User: The target is a C2 domain-containing protein from Asteraceae.

Target sequence: MAKRHSRDIELTIISAESLSLTGNRRVKKNPFVVIKIESNADEATEMDTGNGPNPTWNQKFFMNMPMNARFLTLEVRCRKFSGDHLIGSAWVPTSDFDGGYFPMNYLHLLSYRLRDRNGERNGIINISIKINNNGQRISQGVAVGVPLHLRY

Starting minibinder sequence: MVWLLIEVYPNPESKKGNEYIVIVFLPKELKKLIDMPEVQSMQYRVRLDDDGVKIIGYPGGNPKFKKLLTPEVKEAIAIAVKVAVKIMQ

Here is the predicted structure of the unmutated complex.
Amino acid sequence: MAKRHSRDIELTIISAESLSLTGNRRVKKNPFVVIKIESNADEATEMDTGNGPNPTWNQKFFMNMPMNARFLTLEVRCRKFSGDHLIGSAWVPTSDFDGGYFPMNYLHLLSYRLRDRNGERNGIINISIKINNNGQRISQGVAVGVPLHLRY
Amino acid sequence: MVWLLIEVYPNPESKKGNEYIVIVFLPKELKKLIDMPEVQSMQYRVRLDDDGVKIIGYPGGNPKFKKLLTPEVKEAIAIAVKVAVKIMQ
Repeated sequence: MAKRHSRDIELTIISAESLSLTGNRRVKKNPFVVIKIESNADEATEMDTGNGPNPTWNQKFFMNMPMNARFLTLEVRCRKFSGDHLIGSAWVPTSDFDGGYFPMNYLHLLSYRLRDRNGERNGIINISIKINNNGQRISQGVAVGVPLHLRY
Repeated sequence: MVWLLIEVYPNPESKKGNEYIVIVFLPKELKKLIDMPEVQSMQYRVRLDDDGVKIIGYPGGNPKFKKLLTPEVKEAIAIAVKVAVKIMQ
């Protein structure tokens, strides 16, 4: 018996870091993120303004992702007169957040290296993903509290 | 002193059954260390063998996951894994 036909995910596009943005001293890049899942219409964040190479969006999306989809794509873009310019992209494999043994409604905090159209590294994107409860799961994990003595 | 909450799960894809998924929940002191105040936890893959606990991977290759792995945090992960494995037996 199949457990699920699709995933209901709660995806938050949190921030990006160390982007190489081109422009003159008067023009600020206003990056935004396009979220692509093969069978879905694309979703997009608002543009970040004023944060330069370290944009912050903290924007949440509720999306349905087919079980046969093996990844989703994140594209960081900026808008130009000639259309969107790709700053960098990343694949988010479903195996990073749909691994089977986590507690129900577990919030996965994930970060991915962005790559430009030439395959070169250009920054990091930070996200969170939660799969909504699609049935009862039995936790097999153990929680341990460990004291730390932080040194300055 | 800070208490570090660490959850340990068996890795179902471990061929030898000696790999675990470790979730380190971040108190605010550690969030400051990695300069990521919005992050609540970090996920690592670990292996336990005769030589001890080794961090063998983390999602996405993000260097901030590695930055958290100070000697103190690595020791805490090792303790948590060893305790958790004993409980699971």

All structures and binding effects here are computed estimates, untested by experiment.

The first trial combines Leu4Arg, Glu38Asp and Glu72Arg in the binder. What happens?

Advisor: Leu4, in the binder's first strand, forms a backbone hydrogen bond with target Val146 and rests against Leu148. Loop residue Glu38 contacts target Ile14, while Glu72, in the second helix, grazes Leu148, His149 and Arg151. The variant scores below the starting design, which remains the baseline. Its placement is uncertain, but putting arginine's charge beside a hydrophobic target strand is a plausible cost.

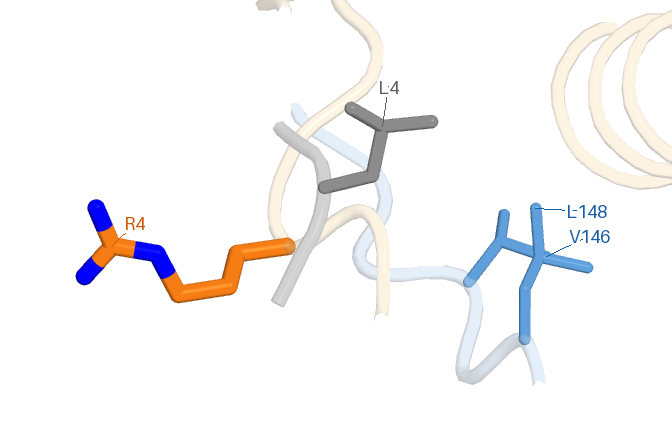
Leu4Arg near target Val146 and Leu148, with the old side chain gray, the new one orange and target residues blue. Here and below, any dashes link polar atoms that lie close in one sampled model; the description keeps to bonds found in a majority of the models.

User: What about Ile21Val, Gln43Asp and Ile79Ala?

Advisor: Strand residues Ile21 and Gln43 both touch target Phe102, and helical Ile79 meets Val146. Predicted affinity is about the same, so the baseline stays. Val21 reaches target Tyr101 as well as Phe102, Asp43 shifts to Tyr106, and Ala79 has no steady contact. Gains and losses may cancel.

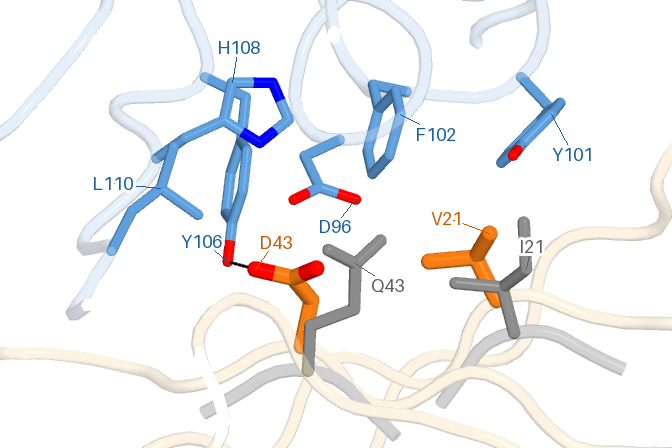
Gln43Asp and Ile21Val with target residues including Tyr101, Phe102 and Tyr106.

User: And Leu4Ile with Pro59Ile?

Advisor: Leu4 lies along target Val146 and Leu148, and loop residue Pro59 sits against Asp96 and Leu110. The pair scores level with the baseline and is not kept. No reliable binding geometry emerges, though isoleucine would preserve the hydrophobic character of position 4.

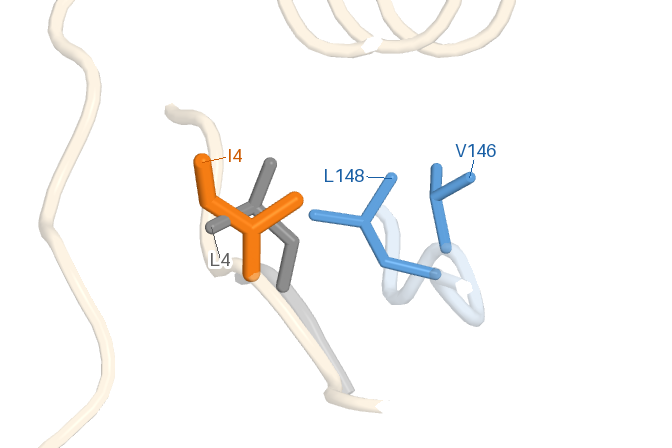
Leu4Ile beside target Val146 and Leu148, with the variant overlaid on the earlier design's pose.

User: How do Pro10Tyr and Met88Leu fare?

Advisor: Pro10 ends the first strand against target Gln140, and Met88, in the second helix, touches Val142. Little change in affinity is expected, and the baseline stands. The modeled complex is too uncertain to show what either new side chain does.

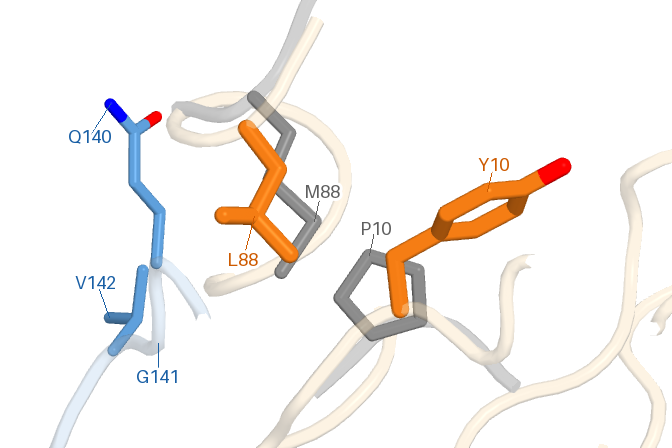
Met88Leu and Pro10Tyr near target Gln140, Gly141 and Val142.

User: What do Phe25Tyr and Glu72Arg do?

Advisor: Both sites are peripheral: Phe25, in the second strand, brushes target Tyr106, and Glu72 skims Leu148, His149 and Arg151. The variant scores about the same and is set aside. Its contacts are unresolved, but the result suggests that Glu72Arg was not the main problem in the first trial.

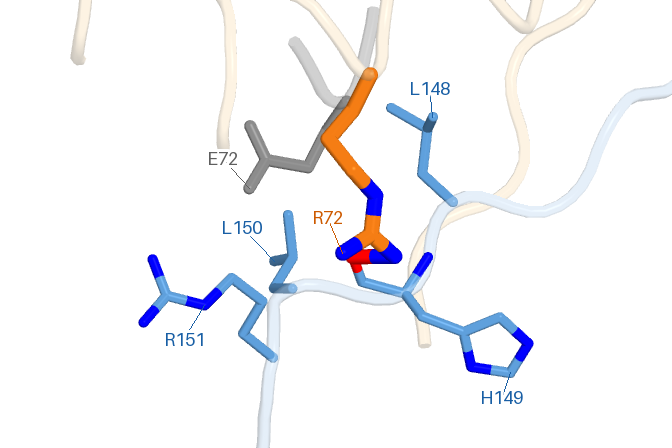
Glu72Arg near target Leu148, His149, Leu150 and Arg151.

User: Suppose the substitutions are Val2Lys and Ile6Glu.

Advisor: Val2 and Ile6 form backbone hydrogen bonds with target Leu148 and Val144, respectively, and Val2 also touches Leu150. This is expected to be a weaker binder, so it is dropped. The model cannot place it reliably. Branched hydrophobic residues favor strands, and replacing them with charges may disrupt the pairing.

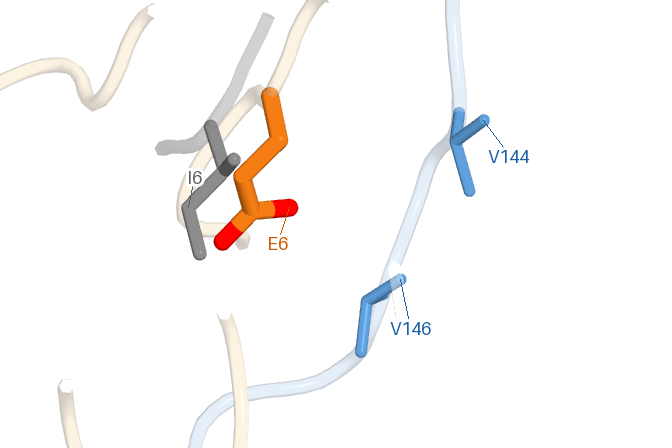
Ile6Glu beside target Val144 and Val146.

User: What about Leu30Phe and Phe65His?

Advisor: Leu30, in the first helix, lightly touches target Leu150, and loop residue Phe65 grazes Leu109 and Ser111. Predicted affinity holds steady, and so does the baseline. Phe30 now rests against target Leu148, and His65 hydrogen-bonds to the Leu109 backbone, but these additions bring no evident benefit.

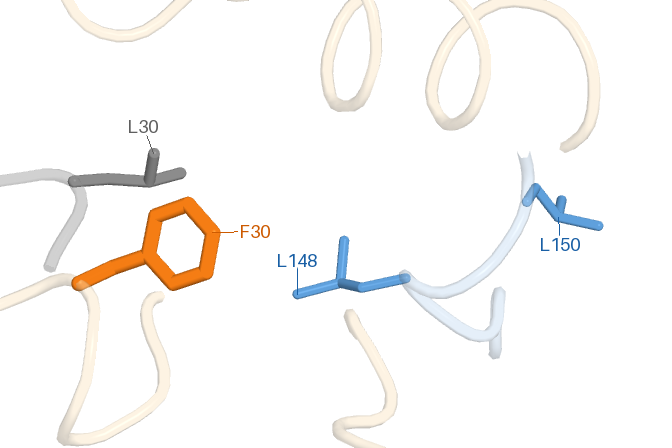
Leu30Phe with target Leu148 and Leu150.

User: How does Leu4Thr with Tyr9Ser compare?

Advisor: Leu4 contacts target Val146 and Leu148, while Tyr9, farther along the same strand, nestles against Tyr101, Pro103 and Gly141. Predicted affinity decreases, and neither substitution is kept. The new arrangement is unclear, but both substitutions remove nonpolar surface that probably helps hold the strand down.

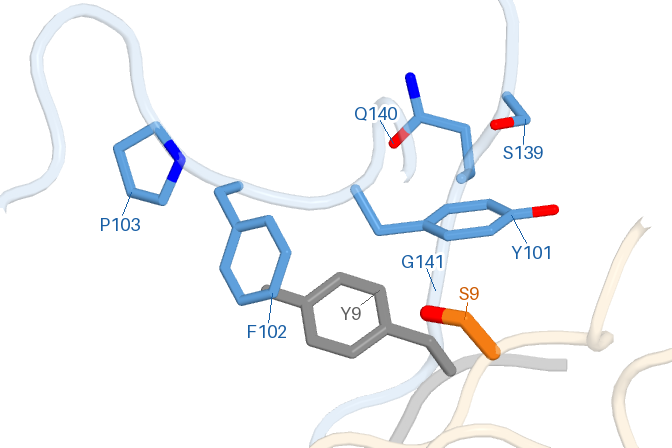
Tyr9Ser among target residues including Tyr101, Pro103 and Gly141.

User: And Glu29Tyr with Pro63Ala?

Advisor: Helical Glu29 touches target Leu150, and loop residue Pro63 just reaches Arg113 and Ile124. The result scores alongside the baseline without replacing it. Tyr29 covers both target Leu148 and Leu150, but Ala63 makes no steady contact and binder Met1 loses target His149, possibly offsetting the gain.

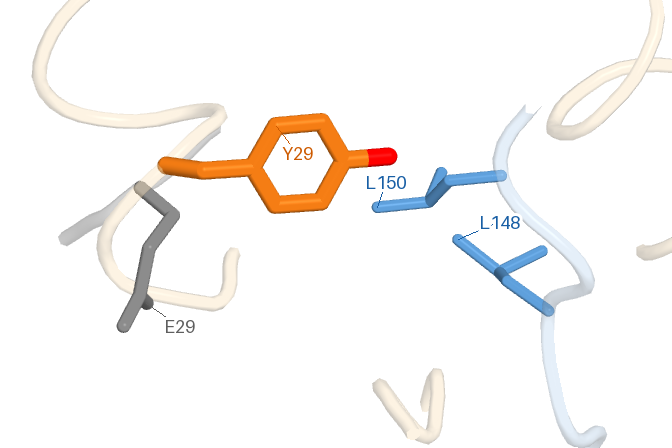
Glu29Tyr beside target Leu148 and Leu150.

User: What comes of Phe65Ala and Ala84Ile?

Advisor: Phe65 has only glancing contact with target Leu109 and Ser111, and Ala84 faces Val142 from the second helix. Affinity is expected to stay similar, so the baseline remains. Ala65 has no lasting contact. Ile84 spans target Val142, Ala143 and Val144, while binder Ala80, Val83 and Ile87 lose their contacts there. The bulkier side chain may prop the helix away.

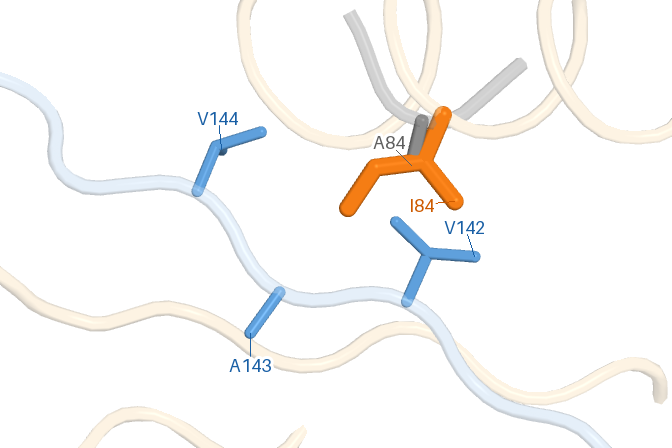
Ala84Ile against target Val142, Ala143 and Val144.

User: What about Leu4Ile with Gly61Asp?

Advisor: Leu4 pairs with target Val146 and touches Leu148, and loop residue Gly61 makes a backbone hydrogen bond to Arg113. This variant scores above the baseline and replaces it, carrying both substitutions forward. Ile4 keeps its contacts and adds packing against target Val146. Asp61 keeps its hydrogen bond, leans on target Arg113 and forms a salt bridge with Arg115. An acid plausibly suits this basic patch, though neither substitution is tested alone.

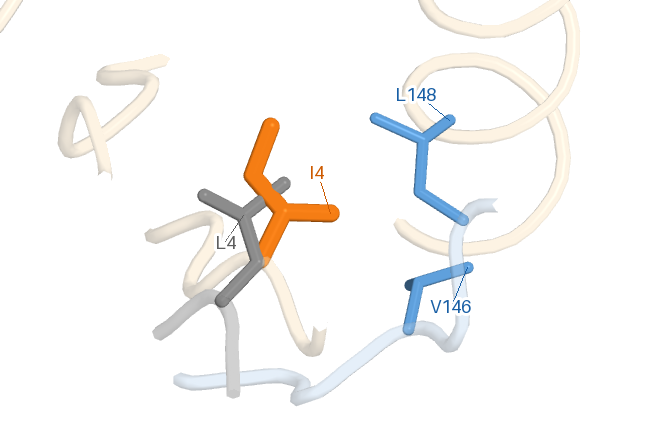
Leu4Ile with target Val146 and Leu148.

User: How do Ala76Leu and Met88Phe do?

Advisor: From the second helix, Ala76 contacts target Val146 and Met88 contacts Val142. Together the substitutions are expected to reduce affinity, and they are discarded. No dependable complex is predicted, but larger side chains might crowd the helix against the target strand.

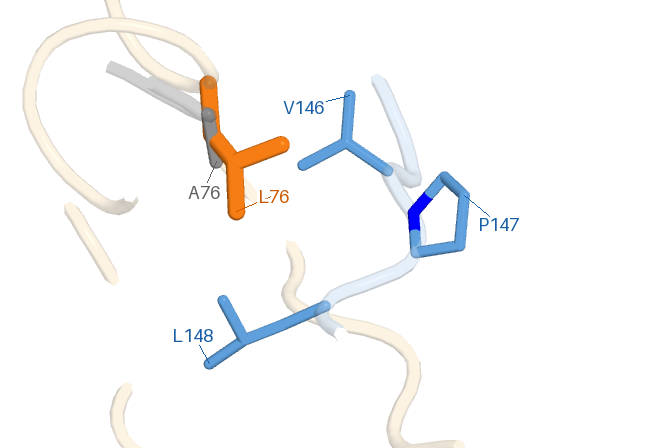
Ala76Leu near target Val146, Pro147 and Leu148.

User: And Ile6Ser with Met88Leu?

Advisor: Ile6 pairs through its backbone with target Val144, and Met88 lies against Val142. The variant scores below the baseline, which stays. Its geometry is uncertain. Since Met88Leu appeared earlier in a neutral trial, suspicion falls on Ser6, which is small, polar and less suited to a strand.

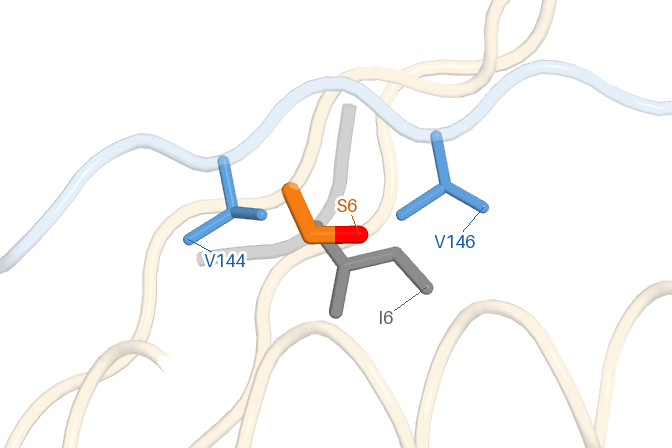
Ile6Ser near target Val144 and Val146.

User: What happens with Ile4Leu and Met36Lys?

Advisor: Ile4 rests against target Val146 and Leu148, while loop residue Met36 skims Glu17, Ser111 and Asn126. Predicted affinity hardly moves, so Ile4 and Met36 stay. Leu4 gives up the packing against target Val146 but keeps the backbone bond. Lys36 forms a salt bridge with target Glu17, while binder Asp61 loses its hydrogen bond to Arg113. These changes may balance out.

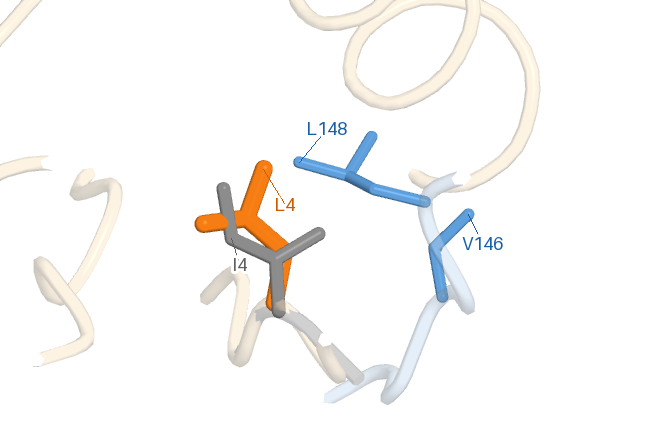
Ile4Leu beside target Val146 and Leu148.

User: What about Pro10Ser, Glu38Gln and Pro59Ile together?

Advisor: In the baseline, Pro10 grazes target Tyr101 and Gln140, Glu38 brushes Ser15, Leu109 and Asn126, and Pro59 contacts Asp96 and Tyr112. Predicted affinity increases greatly, and this becomes the baseline.

Gln38 lies against target Glu17 and makes a backbone hydrogen bond with it, Ile59 retains Asp96, and Ser10 only skims Tyr101. Elsewhere, binder Ile21 gains target Tyr101, Met36 gains Ile124, and Ser41 bonds to the Leu109 backbone. Binder Asp61 loses its hydrogen bond to target Arg113 and its bridge to Arg115, and Lys64 loses its bridge to Glu17. Removing a negative charge near Glu17 and freeing the backbone from prolines may let the binder settle differently, but the contributions cannot be separated.

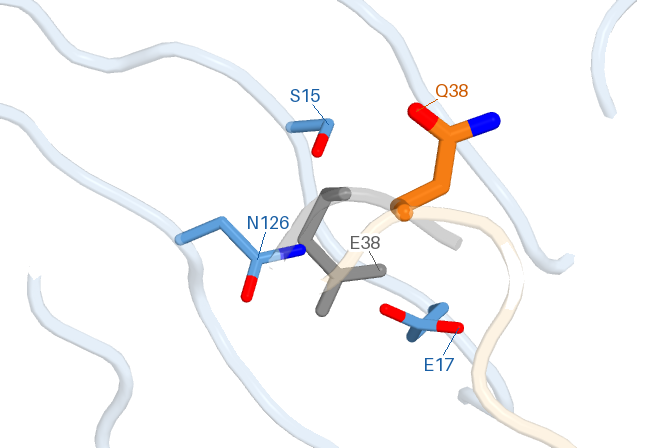
Glu38Gln near target Ser15, Glu17 and Asn126, with the old binder overlaid on the new pose.

User: How about Ile6Gln, Gln43Arg and Ala76Gln?

Advisor: Ile6 pairs with target Val144, Gln43 now hydrogen-bonds to the Leu109 backbone, and Ala76 touches Val146. This is expected to be a much weaker binder, and the baseline is retained.

Gln6 keeps the backbone pairing, and Gln76 adds a hydrogen bond to the backbone of target Pro147. Arg43 trades its Leu109 bond for bonds to target His108 and the Asp96 backbone, also touching Phe102 and Leu110. Meanwhile, binder Ile4 loses packing against target Val146, and Gly60 loses its bond to Asp96. The new bonds may not repay the cost of putting polar groups beside the target's valines, which fits the earlier trials at position 6.

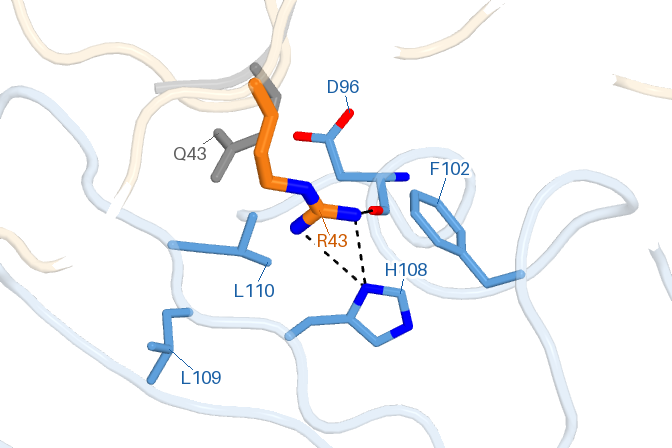
Gln43Arg among target Asp96, Phe102, His108, Leu109 and Leu110.

User: And Val8Ile with Phe65Tyr?

Advisor: Val8, in the first strand, forms a backbone hydrogen bond with target Val142, and Phe65 now has no steady target contact. The pair is expected to enhance affinity, and both enter the baseline. Ile8 keeps the pairing, and Tyr65 only brushes target Ser111. Binder Asn11 and Gln43 gain contacts with target Gly100 and Leu110, respectively, while Pro12 and Val83 lose Tyr101 and Val144. A subtle repacking is possible, but the contacts do not clearly explain the gain.

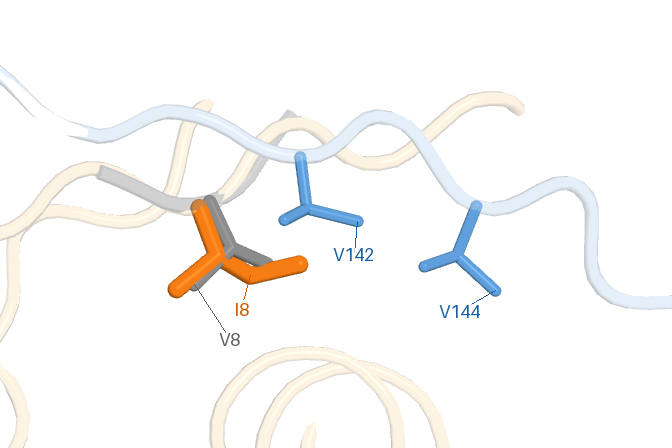
Val8Ile beside target Val142 and Val144.

User: Which design is best overall, and what does this target want?

Advisor: The best is this last baseline, carrying Leu4Ile, Val8Ile, Pro10Ser, Glu38Gln, Pro59Ile, Gly61Asp and Phe65Tyr. It scores far above the starting design, and its interface is predicted with confidence.

Final sequence: MVWILIEIYSNPESKKGNEYIVIVFLPKELKKLIDMPQVQSMQYRVRLDDDGVKIIGYIGDNPKYKKLLTPEVKEAIAIAVKVAVKIMQ

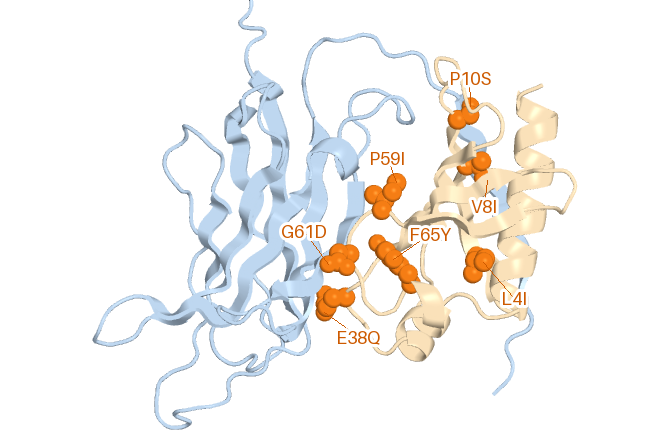
The final complex, with the target pale blue, the binder pale orange and side chains that differ from the start shown as orange spheres.

The predictions favor a binder strand that pairs with the target from Gln140 to Leu148. Branched hydrophobic residues suit binder positions 2, 4, 6 and 8, with leucine also tolerated at 4. Ser10 extends the pairing to target Gln140, using a backbone able to donate a hydrogen bond, as proline cannot. Binder Tyr9, Ile21 and Ile23 supply nonpolar surface for the target's aromatic patch around Tyr101 and Phe102, while Ala76, Ala80, Ala84, Ile87 and Met88 line the target strand from the second helix.

On the adjoining surface, the favored design has neutral Gln38 beside target Glu17, polar Ser41 and Gln43 bonding to the Leu109 backbone, Ile59 against Asp96, and acidic Asp61, which ends up in a salt bridge with Arg113.

Because the substitutions came in groups, these preferences are inferences. The predictions argue most consistently against charged or polar residues at binder positions 4 and 6, and more tentatively against enlarging Ala76. Extra contacts around the rim, on their own, bring little predicted benefit.